The target is an ArsR/SmtB family transcription factor from Hyphomicrobiales: MANETSPTPKQDVDGAVAIFTALADPARLRLLVHMARGEAAVSDLAVATGGRLTTVSARLRVLLSARLVARRRDGRSVLYRLADAHVLMLVSNALDHARETRRP

The starting binder is a 119-residue nanobody: QVQLAETGGGLVQPGGARTLSCAASESLSGFYEMGWYRQAPGKPRELVAEIDLIDTTTYGDSLKGRFTISRDNAANTVNLQMNNLAPEDTALYYCNAKLMRGTRHLSYWGQGTQVTVSS

A model of the two together, with the target as the first chain:
Amino acid sequence: MANETSPTPKQDVDGAVAIFTALADPARLRLLVHMARGEAAVSDLAVATGGRLTTVSARLRVLLSARLVARRRDGRSVLYRLADAHVLMLVSNALDHARETRRP
Amino acid sequence: QVQLAETGGGLVQPGGARTLSCAASESLSGFYEMGWYRQAPGKPRELVAEIDLIDTTTYGDSLKGRFTISRDNAANTVNLQMNNLAPEDTALYYCNAKLMRGTRHLSYWGQGTQVTVSS
């Protein structure tokens, strides 16, 4: 418990694994792509993805816990956004690689 | 600095077809959205079509069914296929690309390519 200030190489790897674990779901990936356009409320994301509000909220909590998204209050609404451009690049690179493996 | 180069404009007869192409100076995977807009003289710029990272497309209200946007990652282009063109489609067509830097959303525009539909 003495080392309180600096992450170790193991902690960095564990953190990256947590990020990839949060990304390992098609519905969560689709939510991230929709949020690349800008901030969105849970209701907007539910309409966009065809999901129920409770299901979309649960997915957002996973993404929030992994710090892949951030939220802010805007009046009565809570708006979610991508944490930063790194998240977008993770998703886009994975999509690009997947498309390359489908080509003959 | 992102640069976008539109090609494929020109003169076309009514009922004709055209494919516009937009080449980006960076990989398409860096853009979360790319699209086409148009502006006729004396009118505001309007959305024609846009496509996101998972190929979700959006079209302007009056253009659905005649125009098709597509992404070609191998060619590093975003293309707009325009069919059954009418004089009302005469406009300067612009490519647009959107990306993130940090938490900022940035938007870049090409110089435009003219499509003229004459009877």

The site is mostly helical. Target residues V33, A36, A85, L88 and L95 offer nonpolar surface, with R37, D84, S92, D96 and R99 supplying charges and hydrogen bonds. All three nanobody CDR loops reach it. Numbering runs sequentially along each chain, without an antibody scheme.

All structures and outcomes here are computed, not measured. Each step makes substitutions in the incumbent, the best design so far, and is compared with it.

## Step 1: G30D/Y32L/E33Y/D52Y

Binder Y32 rests against target A36, R37 and L88, and E33 forms a salt bridge with R37. G30 and D52 only graze target M89 and V33, respectively. Together, the substitutions seem to diminish predicted affinity sharply. The variant has no reliable pose, and the loss cannot be assigned to any one change.

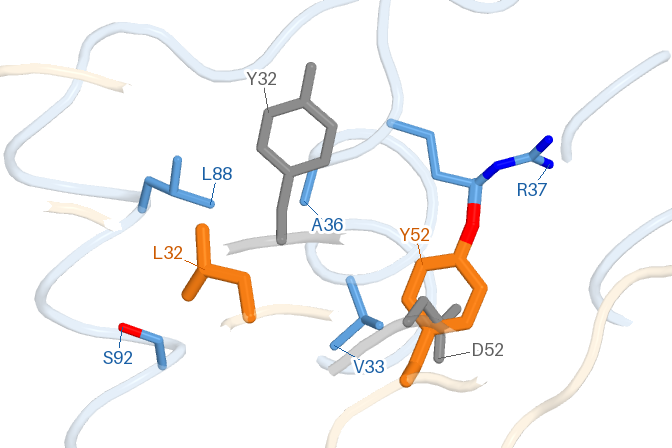
Y32L and D52Y near target V33, A36, R37 and L88, with old side chains gray, new ones orange and target residues blue. Here and below, any dashes link polar atoms that lie close in one sampled model; the text counts only contacts that most of the models share.

## Step 2: D52P/L53K

Beside the lightly engaged D52, binder L53 lies against target L88 and S92, and its backbone hydrogen-bonds to R99. The binder carrying D52P/L53K is predicted to underperform the incumbent badly. Its placement is uncertain. Proline may distort CDR2, or lysine may put a charge on largely nonpolar surface.

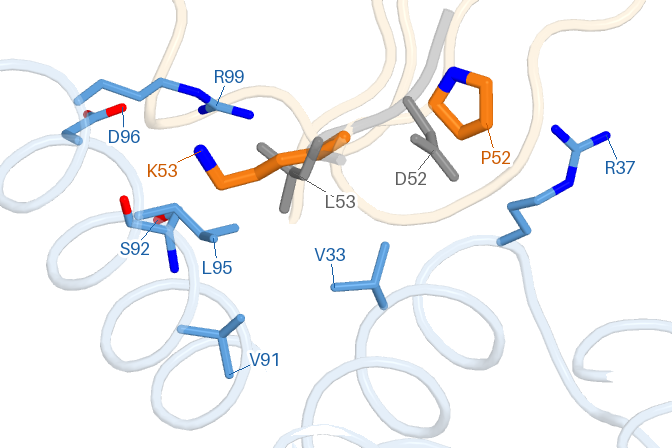
D52P/L53K laid onto the earlier pose, near target V33, S92, L95 and R99.

## Step 3: D55N

Binder D55 forms a salt bridge with target R99. The computed verdict on D55N is affinity-neutral. Asparagine makes no steady contact, and binder L53 loses touch with target L88. The bridge appears dispensable, perhaps because water competes for such charges. The incumbent keeps D55.

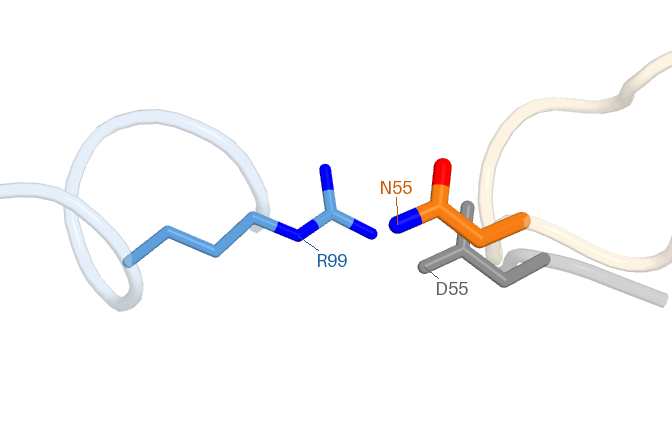
D55N beside target R99.

## Step 4: S29R

Binder S29 touches target S92, hydrogen-bonds to it through the backbone, and also hydrogen-bonds to D96. S29R seems to leave predicted affinity intact. Arginine keeps the backbone bond and forms a salt bridge with D96, which also gains a hydrogen bond from binder N73. Ordering a long, flexible side chain may offset these gains. S29 stays.

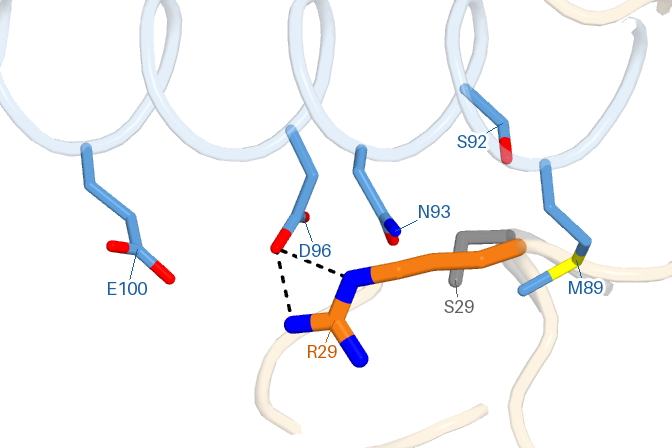
S29R near target S92, N93 and D96.

## Step 5: L53Y

Only binder L53 changes, the residue contacting target L88, S92 and R99. With L53Y, the design is expected to bind less well than the incumbent. No dependable pose emerges. A rigid aromatic ring with a hydroxyl may fit poorly where leucine sits.

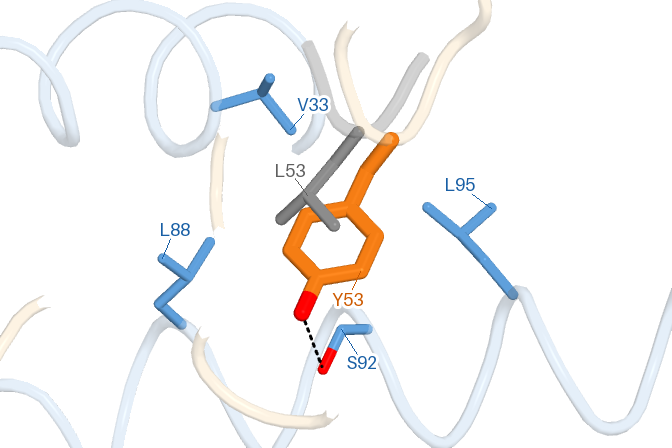
L53Y among target V33, L88, S92 and L95.

## Step 6: E33W/E50D/M100F/T103I

Binder E33 pairs with target R37, which E50 brushes. In CDR3, M100 nestles among target L82, D84, A85 and L88, while T103 leans on D84. The prediction for this set is affinity-reducing. The complex is poorly defined. Either new aromatic could crowd the interface, but neither is tested alone.

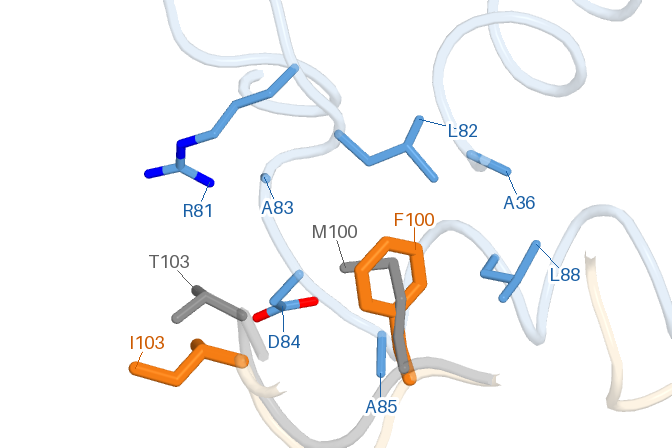
M100F and T103I laid onto the earlier pose, near target L82, D84, A85 and L88.

## Step 7: E33L

This substitution removes the salt bridge between binder E33 and target R37. E33L seems to enhance predicted affinity, and the variant becomes the incumbent. Leucine now lies against R37. Arginine has a hydrocarbon stem as well as a charged tip, and leucine may cover that stem while avoiding the cost of stripping water from a carboxylate.

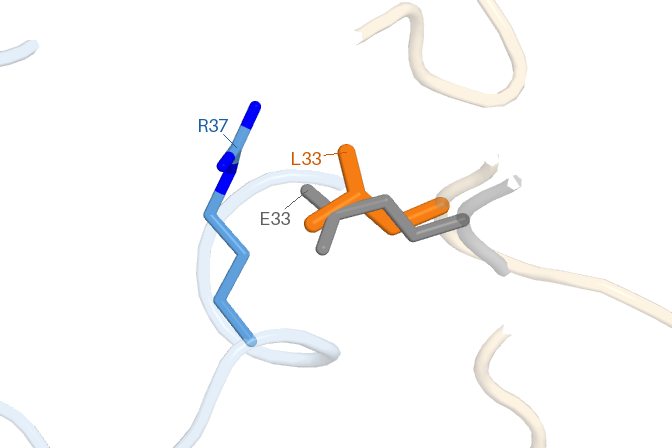
E33L beside target R37.

## Step 8: L53E

Binder L53 still sits against target L88 and S92, with its backbone bonded to R99. The L53E variant falls far behind the incumbent in predicted binding and cannot be placed with confidence. Although R99 is nearby, the side chain faces mostly nonpolar surroundings, where a carboxylate would probably be costly to bury.

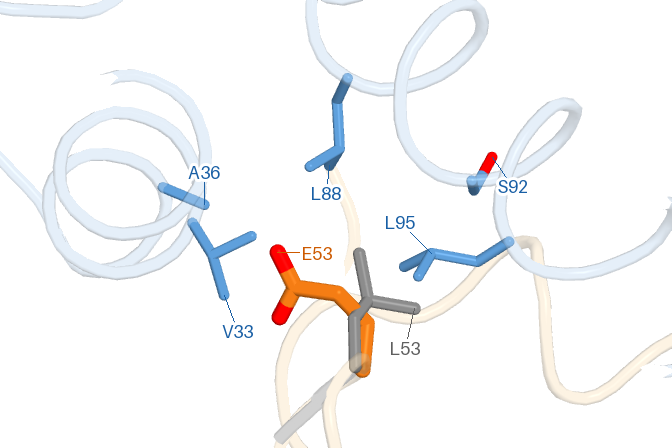
L53E laid onto the earlier pose, among target V33, L88, S92 and L95.

## Step 9: L33K/L53M

Binder L33 covers part of target R37, and L53 meets L88 and S92. The pair is computed to be strongly affinity-reducing, with no settled pose. Lysine would bring a positive charge toward R37, a plausible penalty, though methionine may also fit less well than leucine.

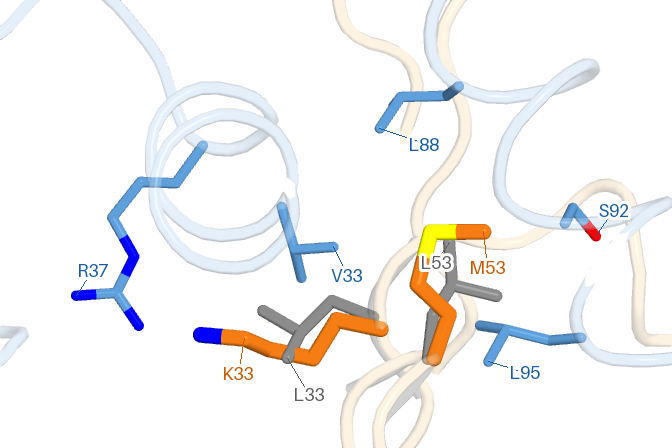
L33K/L53M near target V33, R37, L88 and S92.

## Step 10: S29G/Y32R/I54F/T103E

In the incumbent, S29 hydrogen-bonds to target D96, Y32 contacts A36, R37 and L88, I54 contacts R30, V33 and L95, and T103 touches D84. Replacing them all seems to cut predicted affinity severely. No trustworthy pose results. Like charges are among the suspects: binder R32 would approach target R37, and binder E103 target D84.

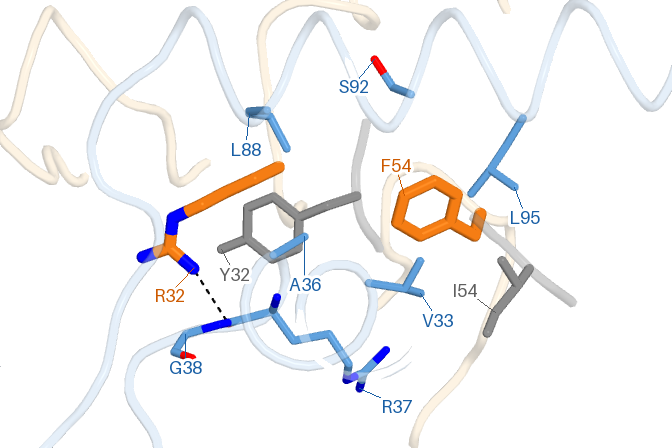
Y32R and I54F near target V33, A36, R37, L88 and L95.

## Step 11: E50W/L53S

Binder E50 forms a salt bridge with target R37 in this incumbent, while L53 retains its contacts with L88, S92 and R99. The variant is modelled as a much weaker binder, and its orientation is unresolved. Tryptophan removes a charge partner and serine gives up nonpolar bulk, so either could be responsible.

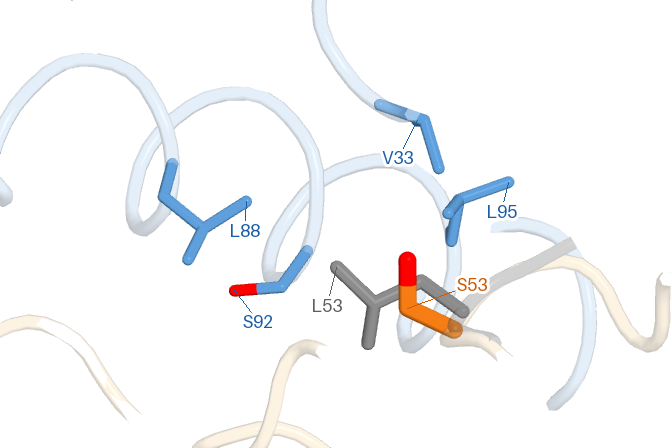
L53S laid onto the earlier pose, among target V33, L88, S92 and L95.

## Step 12: L53I/H105R

Binder L53 lies on target L88 and S92, and H105 hydrogen-bonds to the backbone of A36. The computed verdict is affinity-enhancing, and both substitutions enter the incumbent.

I53 contacts target V33 and L95 and keeps the backbone bond to R99. R105 hydrogen-bonds to the backbones of M35 and A36 and touches G38. Elsewhere, binder D52 pairs with R37 and N73 bonds to D96, while L33 eases away from R37 and I54 from R30. Arginine's reach and multiple donors plausibly suit backbone carbonyls, but the credit cannot be divided between the substitutions.

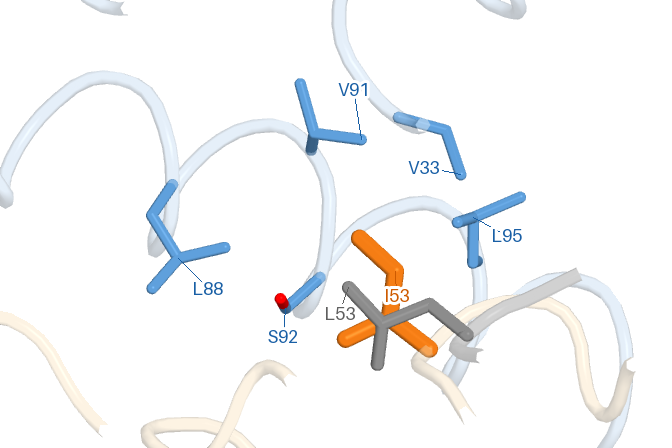
L53I among target V33, L88, V91, S92 and L95.

## Step 13: Y32F

Binder Y32, against target A36, R37 and L88, loses its hydroxyl. Y32F seems to leave predicted affinity about unchanged, so the incumbent stays. Phenylalanine keeps A36 and L88 but releases R37. Binder L33 regains R37 and I54 regains R30, while the D52 salt bridge disappears. The hydroxyl appears to contribute little overall.

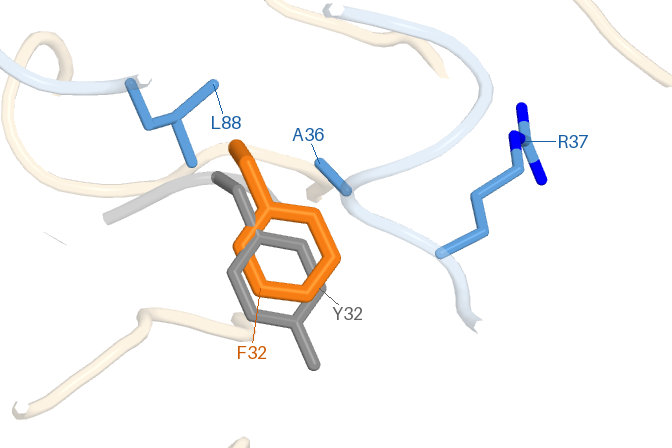
Y32F near target A36, R37 and L88.

## Step 14: L33P

Binder L33 now only skims target R37. The binder carrying L33P is predicted to trail the incumbent by a wide margin, and it finds no convincing pose. Losing so light a contact hardly explains this. More likely, proline disturbs the end of CDR1 by restricting the backbone and removing its amide hydrogen.

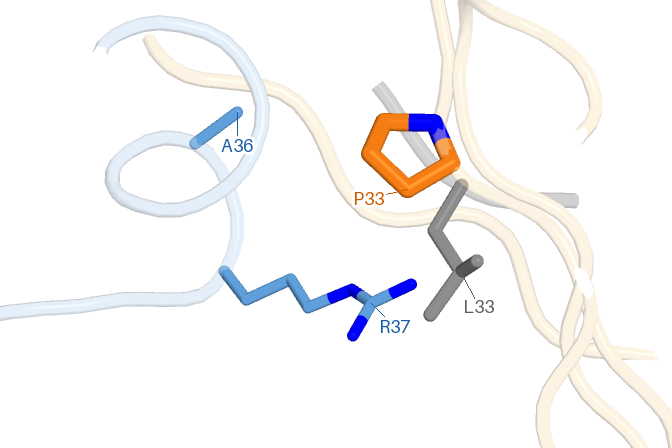
L33P near target A36 and R37.

## Step 15: Y32I/G102F

Binder Y32 contacts target A36, R37 and L88, and G102 makes a backbone-to-backbone hydrogen bond with A85. The prediction is strongly affinity-reducing, with the pose left uncertain. Isoleucine lacks the ring's flat surface, and any side chain at 102 might obstruct the close backbone approach. The two effects are not separated.

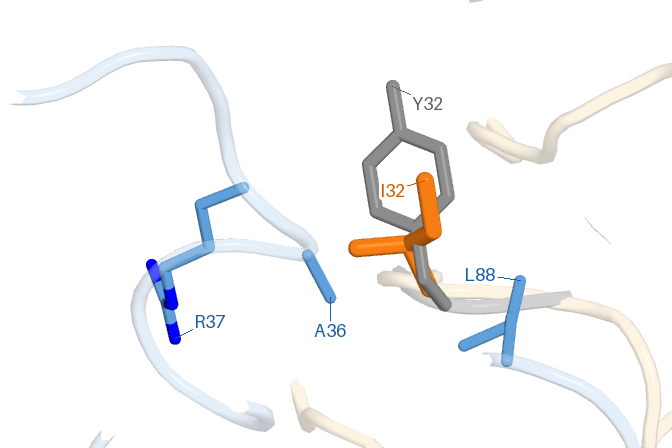
Y32I near target A36, R37 and L88.

## Step 16: S29T/Y32H/I53F/D55E

Binder S29 bonds to target S92 and D96, Y32 meets A36, R37 and L88, I53 lies on V33 and L95, and D55 pairs with R99. These substitutions seem to lower predicted affinity greatly. No reliable placement is found. A ring at 53 echoes L53Y, though the other changes may contribute.

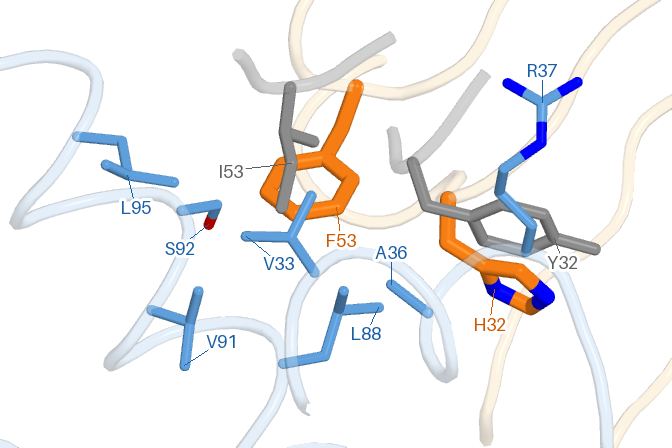
I53F and Y32H near target V33, A36, R37, L88 and L95.

## Step 17: I53V/R101Q

Binder I53 contacts target V33, L95 and, through its backbone, R99, while R101 barely reaches A85. This variant is expected to underperform the incumbent. V53 and Q101 keep essentially the same contacts, but binder M100 loses target L88. Valine may fill the space less fully, or Q101 may shift CDR3; the contacts do not settle which.

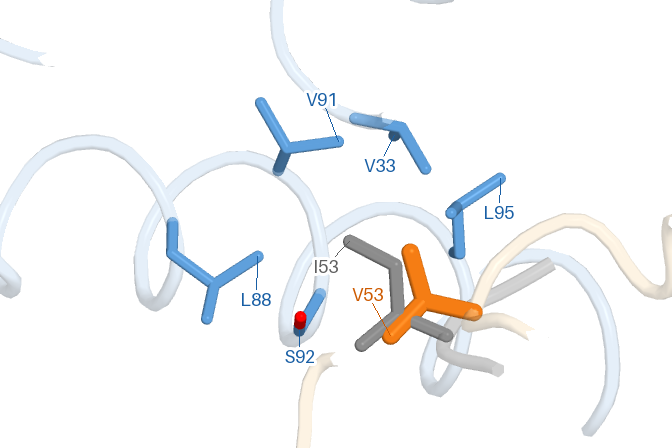
I53V among target V33, L88, S92 and L95.

## Step 18: Y32I/M100V/G102R/T103W

Binder Y32 and M100 share target L88, with Y32 also touching A36 and R37, and M100 touching L82, D84 and A85. G102 bonds to the A85 backbone, and T103 grazes R81, A83 and D84. The set is computed to be heavily affinity-reducing and yields no clear pose. Shortening residue 100 while enlarging 102 and 103 could spoil the fit of CDR3, and Y32I is again a suspect.

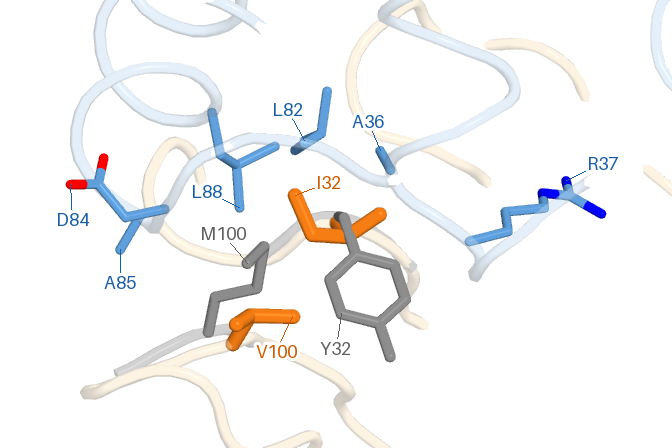
M100V and Y32I laid onto the earlier pose, near target A36, L82, A85 and L88.

## Step 19: Y32F/I53L/L106Y/S107A

Binder Y32 contacts target A36, R37 and L88, and I53 contacts V33, L95 and R99. L106 and S107 have no steady target partner. The combination seems to enhance predicted affinity and becomes the incumbent.

F32 rests on A36 and L88, and L53 on V33 and S92, still bonded to R99. Y106 and A107 remain off the target. Binder L33 regains R37 and I54 regains R30, while the D52–R37, N73–D96 and R105–G38 contacts lapse. These shifts do not clearly explain the gain. Since Y32F alone is neutral, the returning leucine or an indirect effect on CDR3 may matter.

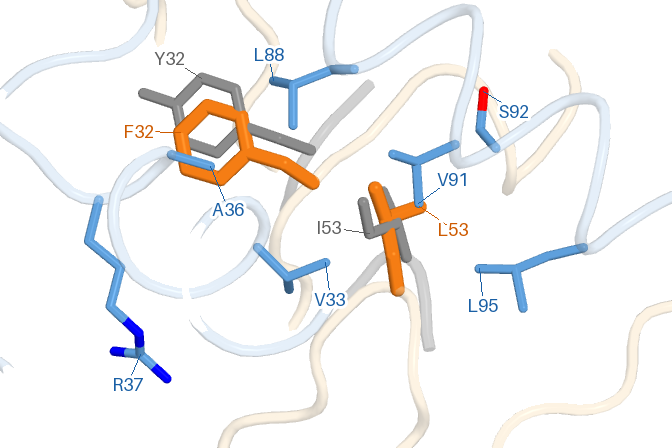
I53L and Y32F near target V33, A36, L88 and S92.

## What this target wants

The best design overall comes from step 19 and carries Y32F/E33L/H105R/L106Y/S107A relative to the start: QVQLAETGGGLVQPGGARTLSCAASESLSGFFLMGWYRQAPGKPRELVAEIDLIDTTTYGDSLKGRFTISRDNAANTVNLQMNNLAPEDTALYYCNAKLMRGTRRYAYWGQGTQVTVSS

It is predicted to bind far better than the starting nanobody, with moderate confidence in the modelled interface.

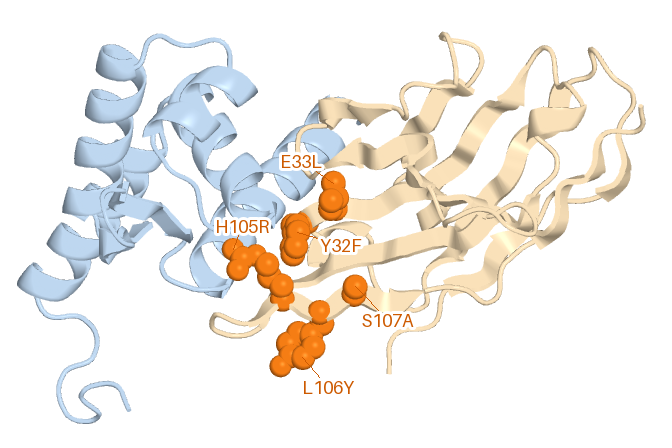
The final complex, with the target pale blue, the binder pale orange and side chains that differ from the start as orange spheres.

The predictions favor closely fitted nonpolar side chains on the target's helices. Binder position 32 suits phenylalanine or tyrosine against A36 and L88. Position 53 suits leucine or isoleucine near V33, with its backbone bonded to R99, while I54 covers R30, V33 and L95. At 33, leucine against target R37 is preferred to glutamate, the only gain traced to a single substitution, and binder E50 supplies a charge partner for R37.

In CDR3, the favored designs keep M100 among target L82, D84, A85 and L88, G102 against the A85 backbone, and T103 on D84. They place arginine at 105, bonded to the M35 and A36 backbones. These positions change only in combinations, so their individual importance is less certain.

Salt bridges from binder 29 to target D96 and from binder 55 to R99 bring little predicted benefit. The clearest things to avoid are proline at 33 and glutamate or tyrosine at 53. More tentatively, the predictions disfavor other replacements for the ring at 32, bulky residues at 102, and like charges facing target R37 or D84.